Researcher: A serine in an Asp-Ser-Leu motif, the usual cofactor attachment point in carrier domains, marks our site on a carrier domain-containing protein from Nitrospira sp.

Target: MVNNAIEERVREIILERVPKSRKEGLGSTDQLLSGGLLDSLGILDVVTILEQTFDLTVDDEELVPENFESIESISAFIHKKRGAAESGPSKDV

Starting nanobody: QVQLVESGGGLAKPGGSLRLSCVATGTTFRYLTLGWYRQAPGKDRELVAEITRKGSTNYADSVKGRFTISRDDAKNAVYLQMSDLKSEDTAVYYCNISASLLGAPEEDRTDYWGQGTRVTVSS

Modelled complex:
Amino acid sequence: MVNNAIEERVREIILERVPKSRKEGLGSTDQLLSGGLLDSLGILDVVTILEQTFDLTVDDEELVPENFESIESISAFIHKKRGAAESGPSKDV
Amino acid sequence: QVQLVESGGGLAKPGGSLRLSCVATGTTFRYLTLGWYRQAPGKDRELVAEITRKGSTNYADSVKGRFTISRDDAKNAVYLQMSDLKSEDTAVYYCNISASLLGAPEEDRTDYWGQGTRVTVSS
Repeated sequence: MVNNAIEERVREIILERVPKSRKEGLGSTDQLLSGGLLDSLGILDVVTILEQTFDLTVDDEELVPENFESIESISAFIHKKRGAAESGPSKDV
Repeated sequence: QVQLVESGGGLAKPGGSLRLSCVATGTTFRYLTLGWYRQAPGKDRELVAEITRKGSTNYADSVKGRFTISRDDAKNAVYLQMSDLKSEDTAVYYCNISASLLGAPEEDRTDYWGQGTRVTVSS
């Protein structure tokens, strides 16, 4: 459920930035950088939007292709960051 | 559609000062390395100064102590303060932004360039 909502929002962000001719049929595992859909500037622009959209901080060490190479990779990265950041009160109560 | 617009070039006397500005639209500087390059007539384009997202700077030996690069990410702007100008500084100065991910192949690096602003230093 959370992954679906995250992936849908990520897909919207990516679709706004890829060439119009490449929007149809964009798959969750399609390679954004190596597949030529975005260049490195485009990826870093997306990172900025993700930080704003999901209220998170991306550290320099996390700016690696593995984290941002696909909609699926970005979604997994966001899920991991939100899990780490949401260490609130225990649900034991 | 990334666009870089340089300004602040012009004519200066030896020992004078100029401040170059470069403002970007269509992107944000936040994760980028920003730079100034120059090209004198008959020479290759050369690095003058660069500044990383963390503020680390690198200068050509010929301009150390005379030029200062700075960035204002809120304004999407990068600046080059040029002091103690010399005739050898005469060139077209180009704004550059450079994007790459950590550990990515060099061919994945993306560079964008401004149109250039001319600096002429003569008596």

Modeller: Every structure and outcome here is computed, with nothing measured at the bench. Numbering is sequential along each chain, so that serine is target Ser40. Changes are always in the binder, and the template is the best design so far.

Researcher: The first mutant is Ile97→Thr/Thr110→Lys/Tyr112→Phe, in CDR3. Ile97 grazes target Leu41, Thr110 hydrogen-bonds to Ser40's backbone, and Tyr112 to Asp39. Would this compromise the hold?

Modeller: Yes, severely, by prediction. No reliable pose emerges, so the cause is uncertain, though Phe lacks Tyr's bonding hydroxyl.

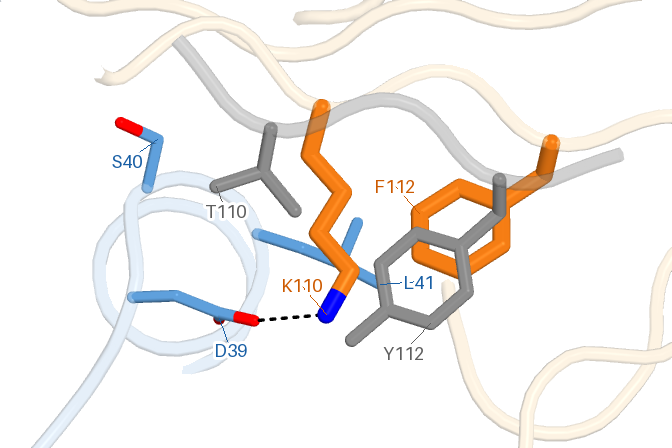
Thr110→Lys/Tyr112→Phe near Asp39, Ser40 and Leu41, with old side chains gray, new ones orange and target residues blue. These views use one predicted model apiece and draw its polar contacts as dashes; the description keeps to bonds found in a majority of the models.

Researcher: Thr27, Arg53 and Asp108, one per CDR, bond to target Asp45, Asp60 and Ser40 respectively. Which direction does affinity move with Thr27→Lys/Arg53→Asn/Asp108→Ala?

Modeller: Downward, in the model. The pose is again too uncertain to single out any change.

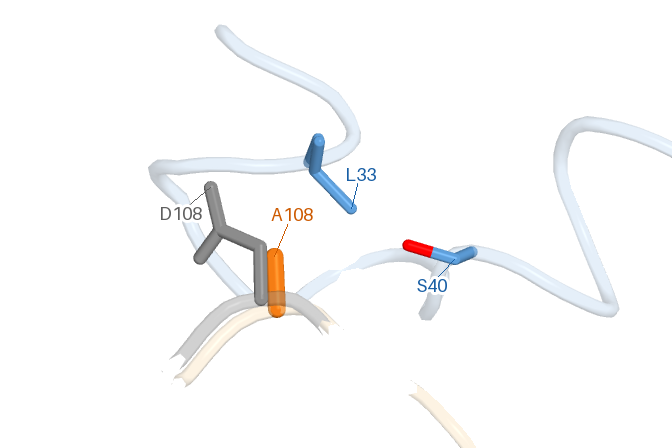
Asp108→Ala near target Leu33 and Ser40.

Researcher: CDR3's Ser100 just brushes target Ser40 and Leu44. Say whether Ser100→Glu raises binding.

Modeller: It doesn't; predicted binding falls. The contacts stay faint and don't explain why, though a charge may be unwelcome near Leu44.

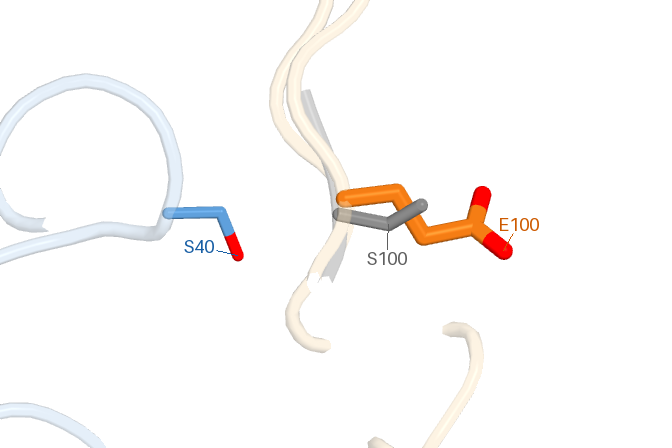
Ser100→Glu near target Ser40.

Researcher: CDR2's Arg53 forms a salt bridge with target Asp60. Does Arg53→Lys improve binding, or is it a liability?

Modeller: Neither; it's predicted to be neutral. Lys keeps the contact without the bridge, suggesting that bridge is dispensable. The template stays.

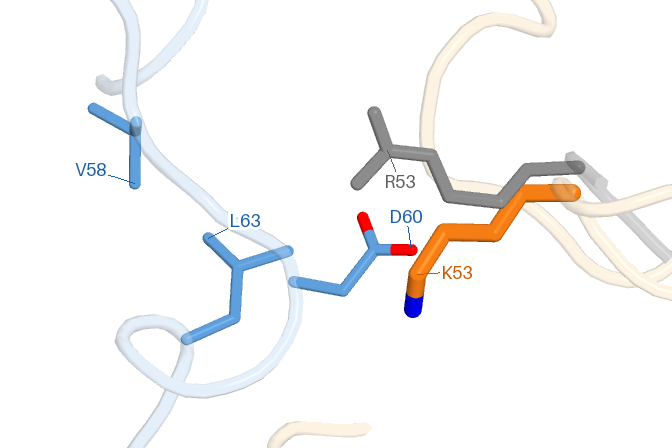
Arg53→Lys near target Val58, Asp60 and Leu63.

Researcher: CDR1's Tyr31 rests against target Leu44, Val47 and Leu63 and hydrogen-bonds to Glu51. Would Tyr31→Trp compromise the hold?

Modeller: Unlikely; the modelled hold tightens, making this the template. Trp bonds to Thr48 instead and reaches Val58, so its larger ring probably covers this hydrophobic patch better.

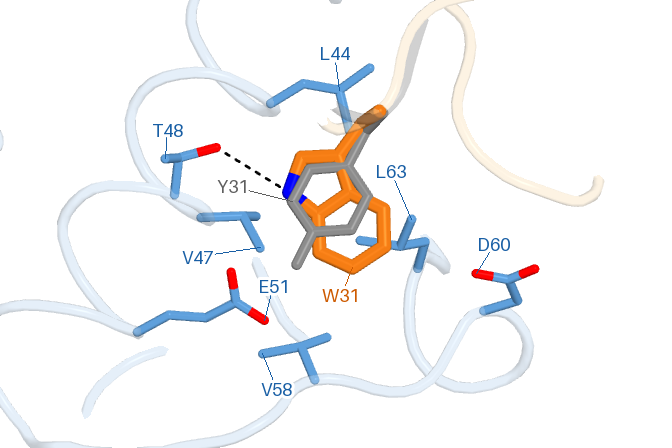
Tyr31→Trp among target Leu44, Val47, Thr48, Glu51, Val58 and Leu63.

Researcher: Where does affinity go with Gly26→Ser/Ser100→Ala/Leu102→Glu? Gly26 skims target Asp45 and Ser100 skims Ser40. Leu102 lies against Glu61 and Val64, pairing backbones with Leu63.

Modeller: Sharply downward, by prediction. Glu102 keeps the backbone bond but loses the packing, and binder Leu32 leaves target Leu41. Placing an acid beside Glu61 is a plausible cause, though not isolated.

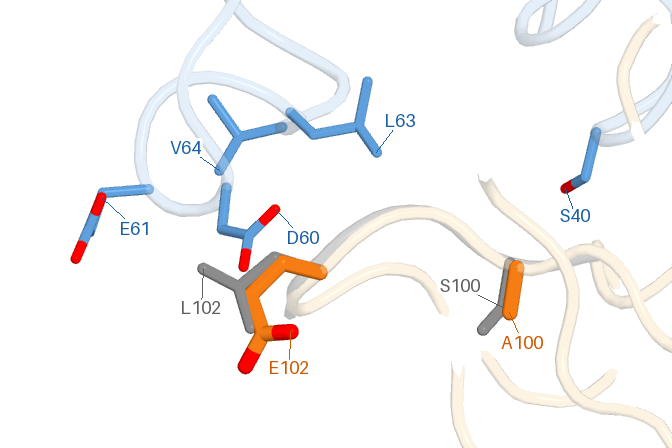
Leu102→Glu/Ser100→Ala near target Ser40, Glu61, Leu63 and Val64.

Researcher: Thr28 lightly touches target Asp45 and Thr48, while Arg53 still bridges to Asp60. Say whether Thr28→Ser/Arg53→His raises binding.

Modeller: It does in the model, and both changes enter the template. His53 hydrogen-bonds to Asp60, Ser28 stays peripheral, and binder Arg30 settles against target Thr48. The credit can't be divided.

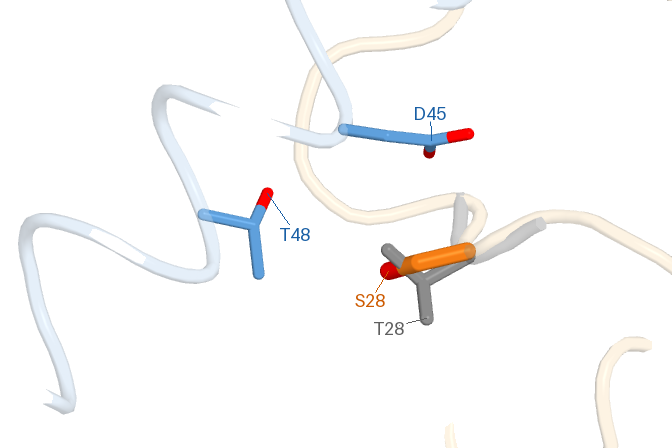
Thr28→Ser near target Asp45 and Thr48.

Researcher: Is Ser28→Pro/Trp31→His an improvement or a liability? Ser28 hardly meets the target, while Trp31 spans the patch from Leu44 to Val58.

Modeller: A large predicted liability. Pro28 meets Thr48 and His31 bonds to Glu51, but Val58 is lost. A smaller, more polar ring probably suits the patch poorly, although proline could also distort CDR1.

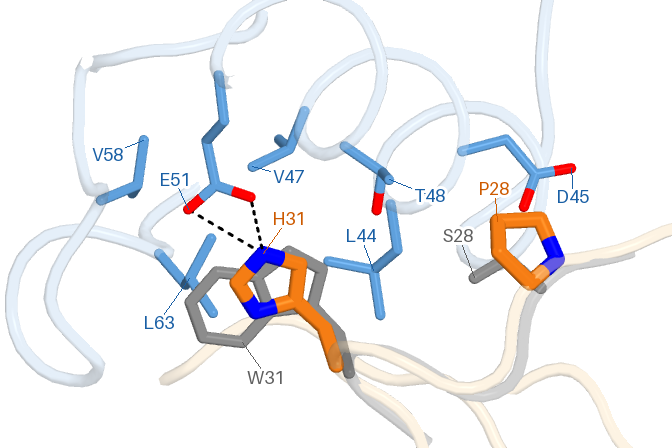
Trp31→His/Ser28→Pro near target Leu44, Thr48, Glu51 and Val58.

Researcher: In CDR3, Ser100 grazes target Ser40 and Leu44, and Ala104 grazes Pro65. Would Ser100→Tyr/Ala104→Val weaken the hold?

Modeller: Yes, the model expects so. Val104 leans on Pro65, but Tyr100 adds no contact and binder Asp108 leaves target Leu33. The extra bulk may shift the loop.

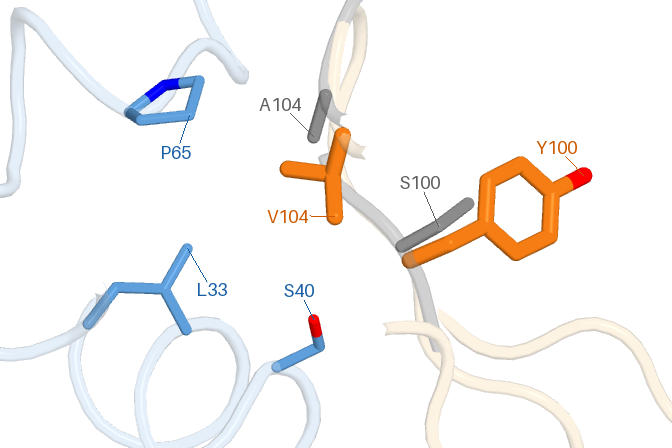
Ala104→Val/Ser100→Tyr near target Leu33, Ser40 and Pro65.

Researcher: Arg30 forms a salt bridge with target Glu51, Arg109 brushes Ser40, and Thr110 bonds to Ser40's backbone. Which way does affinity move with Arg30→Leu/Arg109→Val/Thr110→Asn?

Modeller: Steeply downward, as computed. Asn110 bonds to both the Ser40 and Leu41 backbones, but Val109 has no stable contact, the bridge disappears, and binder Thr27 loses its bond to target Asp45. Those losses may outweigh the gain.

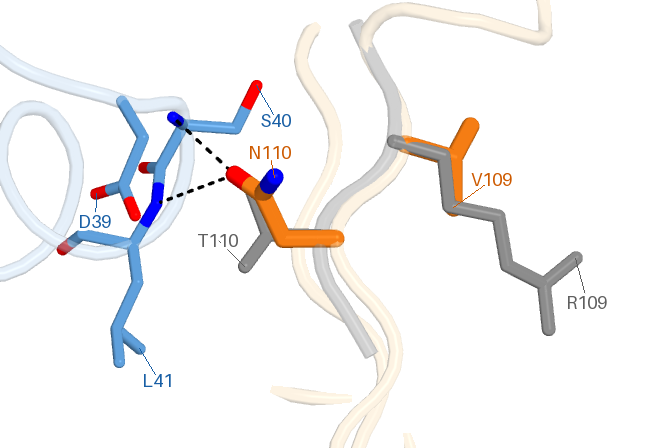
Thr110→Asn/Arg109→Val near target Asp39, Ser40 and Leu41.

Researcher: Leu102 sits against target Glu61 and Val64, and Ala104 skims Pro65. Say whether Leu102→Ile/Ala104→Ser raises binding.

Modeller: It doesn't; predicted binding is flat, so the template stays. Ile, similarly hydrophobic, preserves the packing and the backbone bond to Leu63, while Ser104 remains marginal.

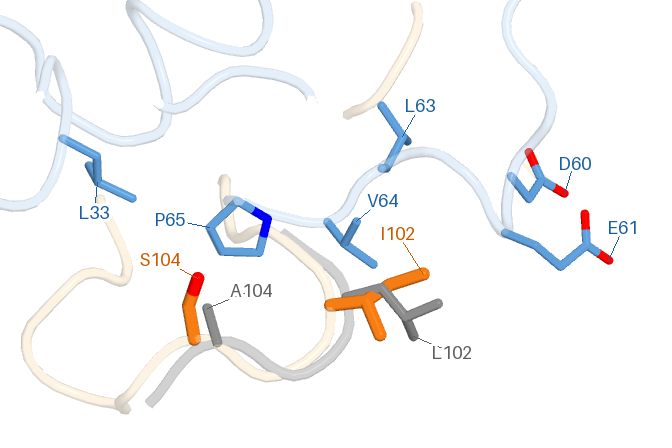
Leu102→Ile/Ala104→Ser near target Glu61, Leu63, Val64 and Pro65.

Researcher: Ser28 makes only glancing contact with target Asp45 and Thr48. Does Ser28→Ile help or hurt?

Modeller: Neither, by prediction, and it isn't kept. Ile rests on Thr48 and its backbone bonds to Asp45, but binder Val2 leaves target Leu41, perhaps offsetting that.

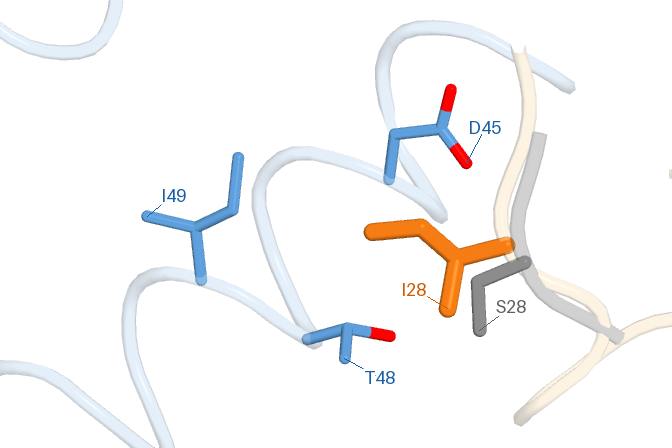
Ser28→Ile near target Asp45, Thr48 and Ile49.

Researcher: Leu32 touches target Leu41, His53 bonds to Asp60, and Asp108 meets Leu33 and Ser40. Would Leu32→Pro/His53→Trp/Asp108→Gly compromise the hold?

Modeller: Unlikely; the modelled hold stays about the same, and the template stands. Pro32 still meets Leu41, Trp53 lies against Asp60, and Gly108 keeps the bond to Ser40, which needs only its backbone.

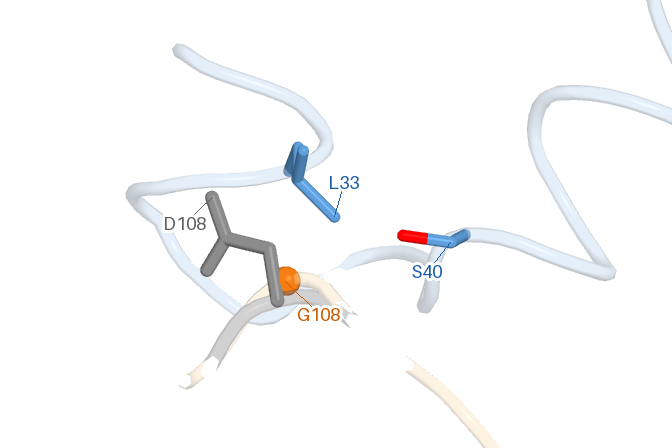
Asp108→Gly near target Leu33 and Ser40.

Researcher: Arg30 and Lys54 form salt bridges with target Glu51 and Asp60 respectively, and Tyr112 covers Leu41. Where does affinity go with Arg30→Phe/Lys54→Asn/Tyr112→His?

Modeller: Downward, in the prediction. All three replacements make only faint contact. Removing two positive partners of target acids is a likely contributor.

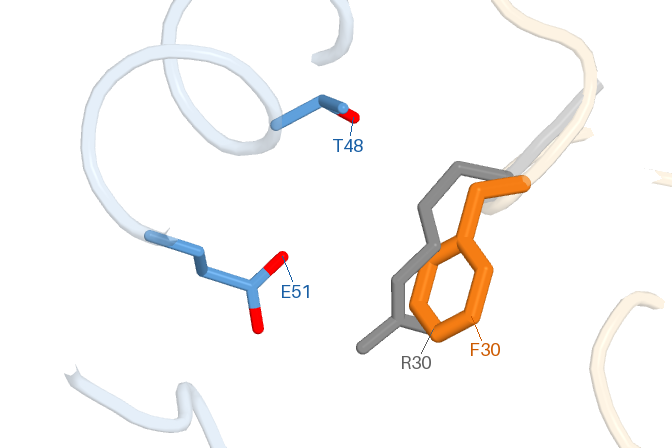
Arg30→Phe near target Thr48 and Glu51.

Researcher: Ser28 and Ser100 only graze the target, and Asp111 has no lasting contact. Say whether Ser28→Phe/Ser100→Leu/Asp111→Glu raises binding.

Modeller: It does, by prediction, giving a new template. Phe28 lies along target Asp45, Thr48 and Ile49, its backbone bonding to Asp45, while Leu100 and Glu111 add no contacts. Ile28 made that bond without benefit, so the ring's wider reach may matter, though no mutant isolates it.

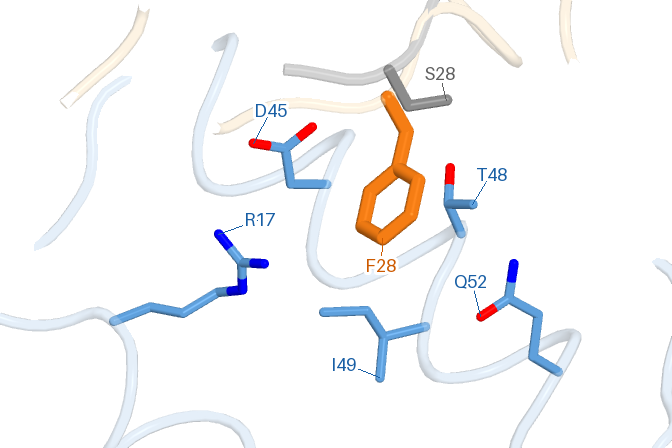
Ser28→Phe near target Asp45, Thr48, Ile49 and Gln52.

Researcher: Asp108 now holds only its backbone bond to target Ser40. Is Asp108→Arg an improvement or a liability?

Modeller: Neither; it's computed as neutral. Arg keeps that bond and reaches Leu33 and Ser34, but these contacts apparently add little.

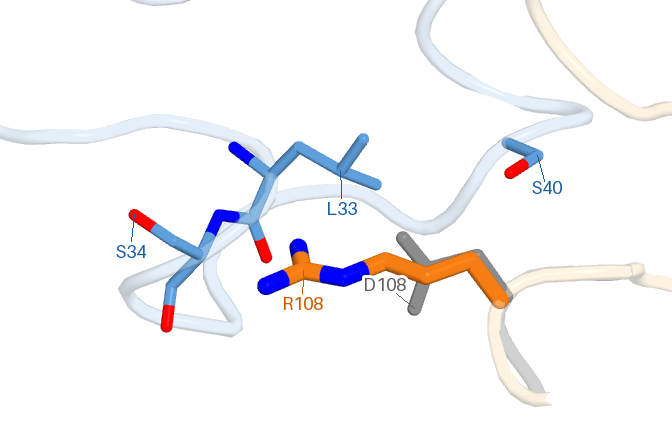
Asp108→Arg near target Leu33, Ser34 and Ser40.

Researcher: Which design comes out best?

Modeller: The one carrying Thr28→Phe/Tyr31→Trp/Arg53→His/Ser100→Leu/Asp111→Glu. It is predicted to bind far better than the start, with a confidently modelled interface.

Final nanobody: QVQLVESGGGLAKPGGSLRLSCVATGTFFRWLTLGWYRQAPGKDRELVAEITHKGSTNYADSVKGRFTISRDDAKNAVYLQMSDLKSEDTAVYYCNISALLLGAPEEDRTEYWGQGTRVTVSS

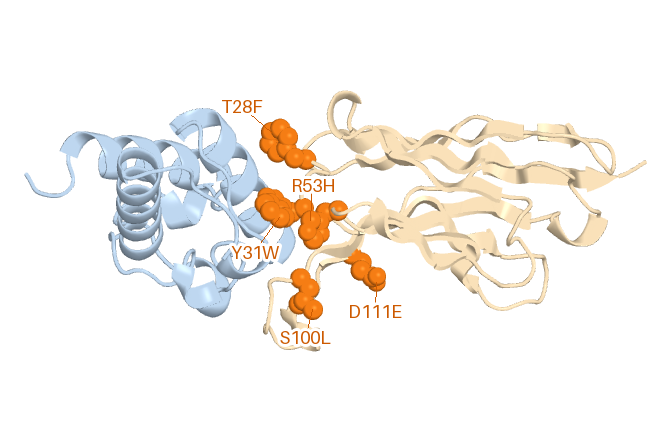
The final complex, target pale blue and binder pale orange, with side chains that differ from the start as orange spheres.

Researcher: What does this target want from a binder?

Modeller: The predictions favor hydrophobic cover with polar partners around it. The clearest gain is Trp at binder 31, over target Leu44, Val47, Val58 and Leu63. Phe28 probably extends that cover to Ile49. In CDR3, Leu101 covers target Ile43, Leu44 and Pro65, and 102 suits Leu or Ile, pairing backbones with Leu63.

The favored designs keep binder Arg30 and Lys54 opposite target Glu51 and Asp60, Thr27 bonded to Asp45, and Thr110 and Tyr112 beside Ser40 and Leu41. Binder positions 53 and 108 tolerate varied side chains.

The predictions disfavor Glu at binder 100. On evidence from combined changes only, they also discourage Glu at 102, a small polar ring at 31, and removing the positive charges at 30 and 54.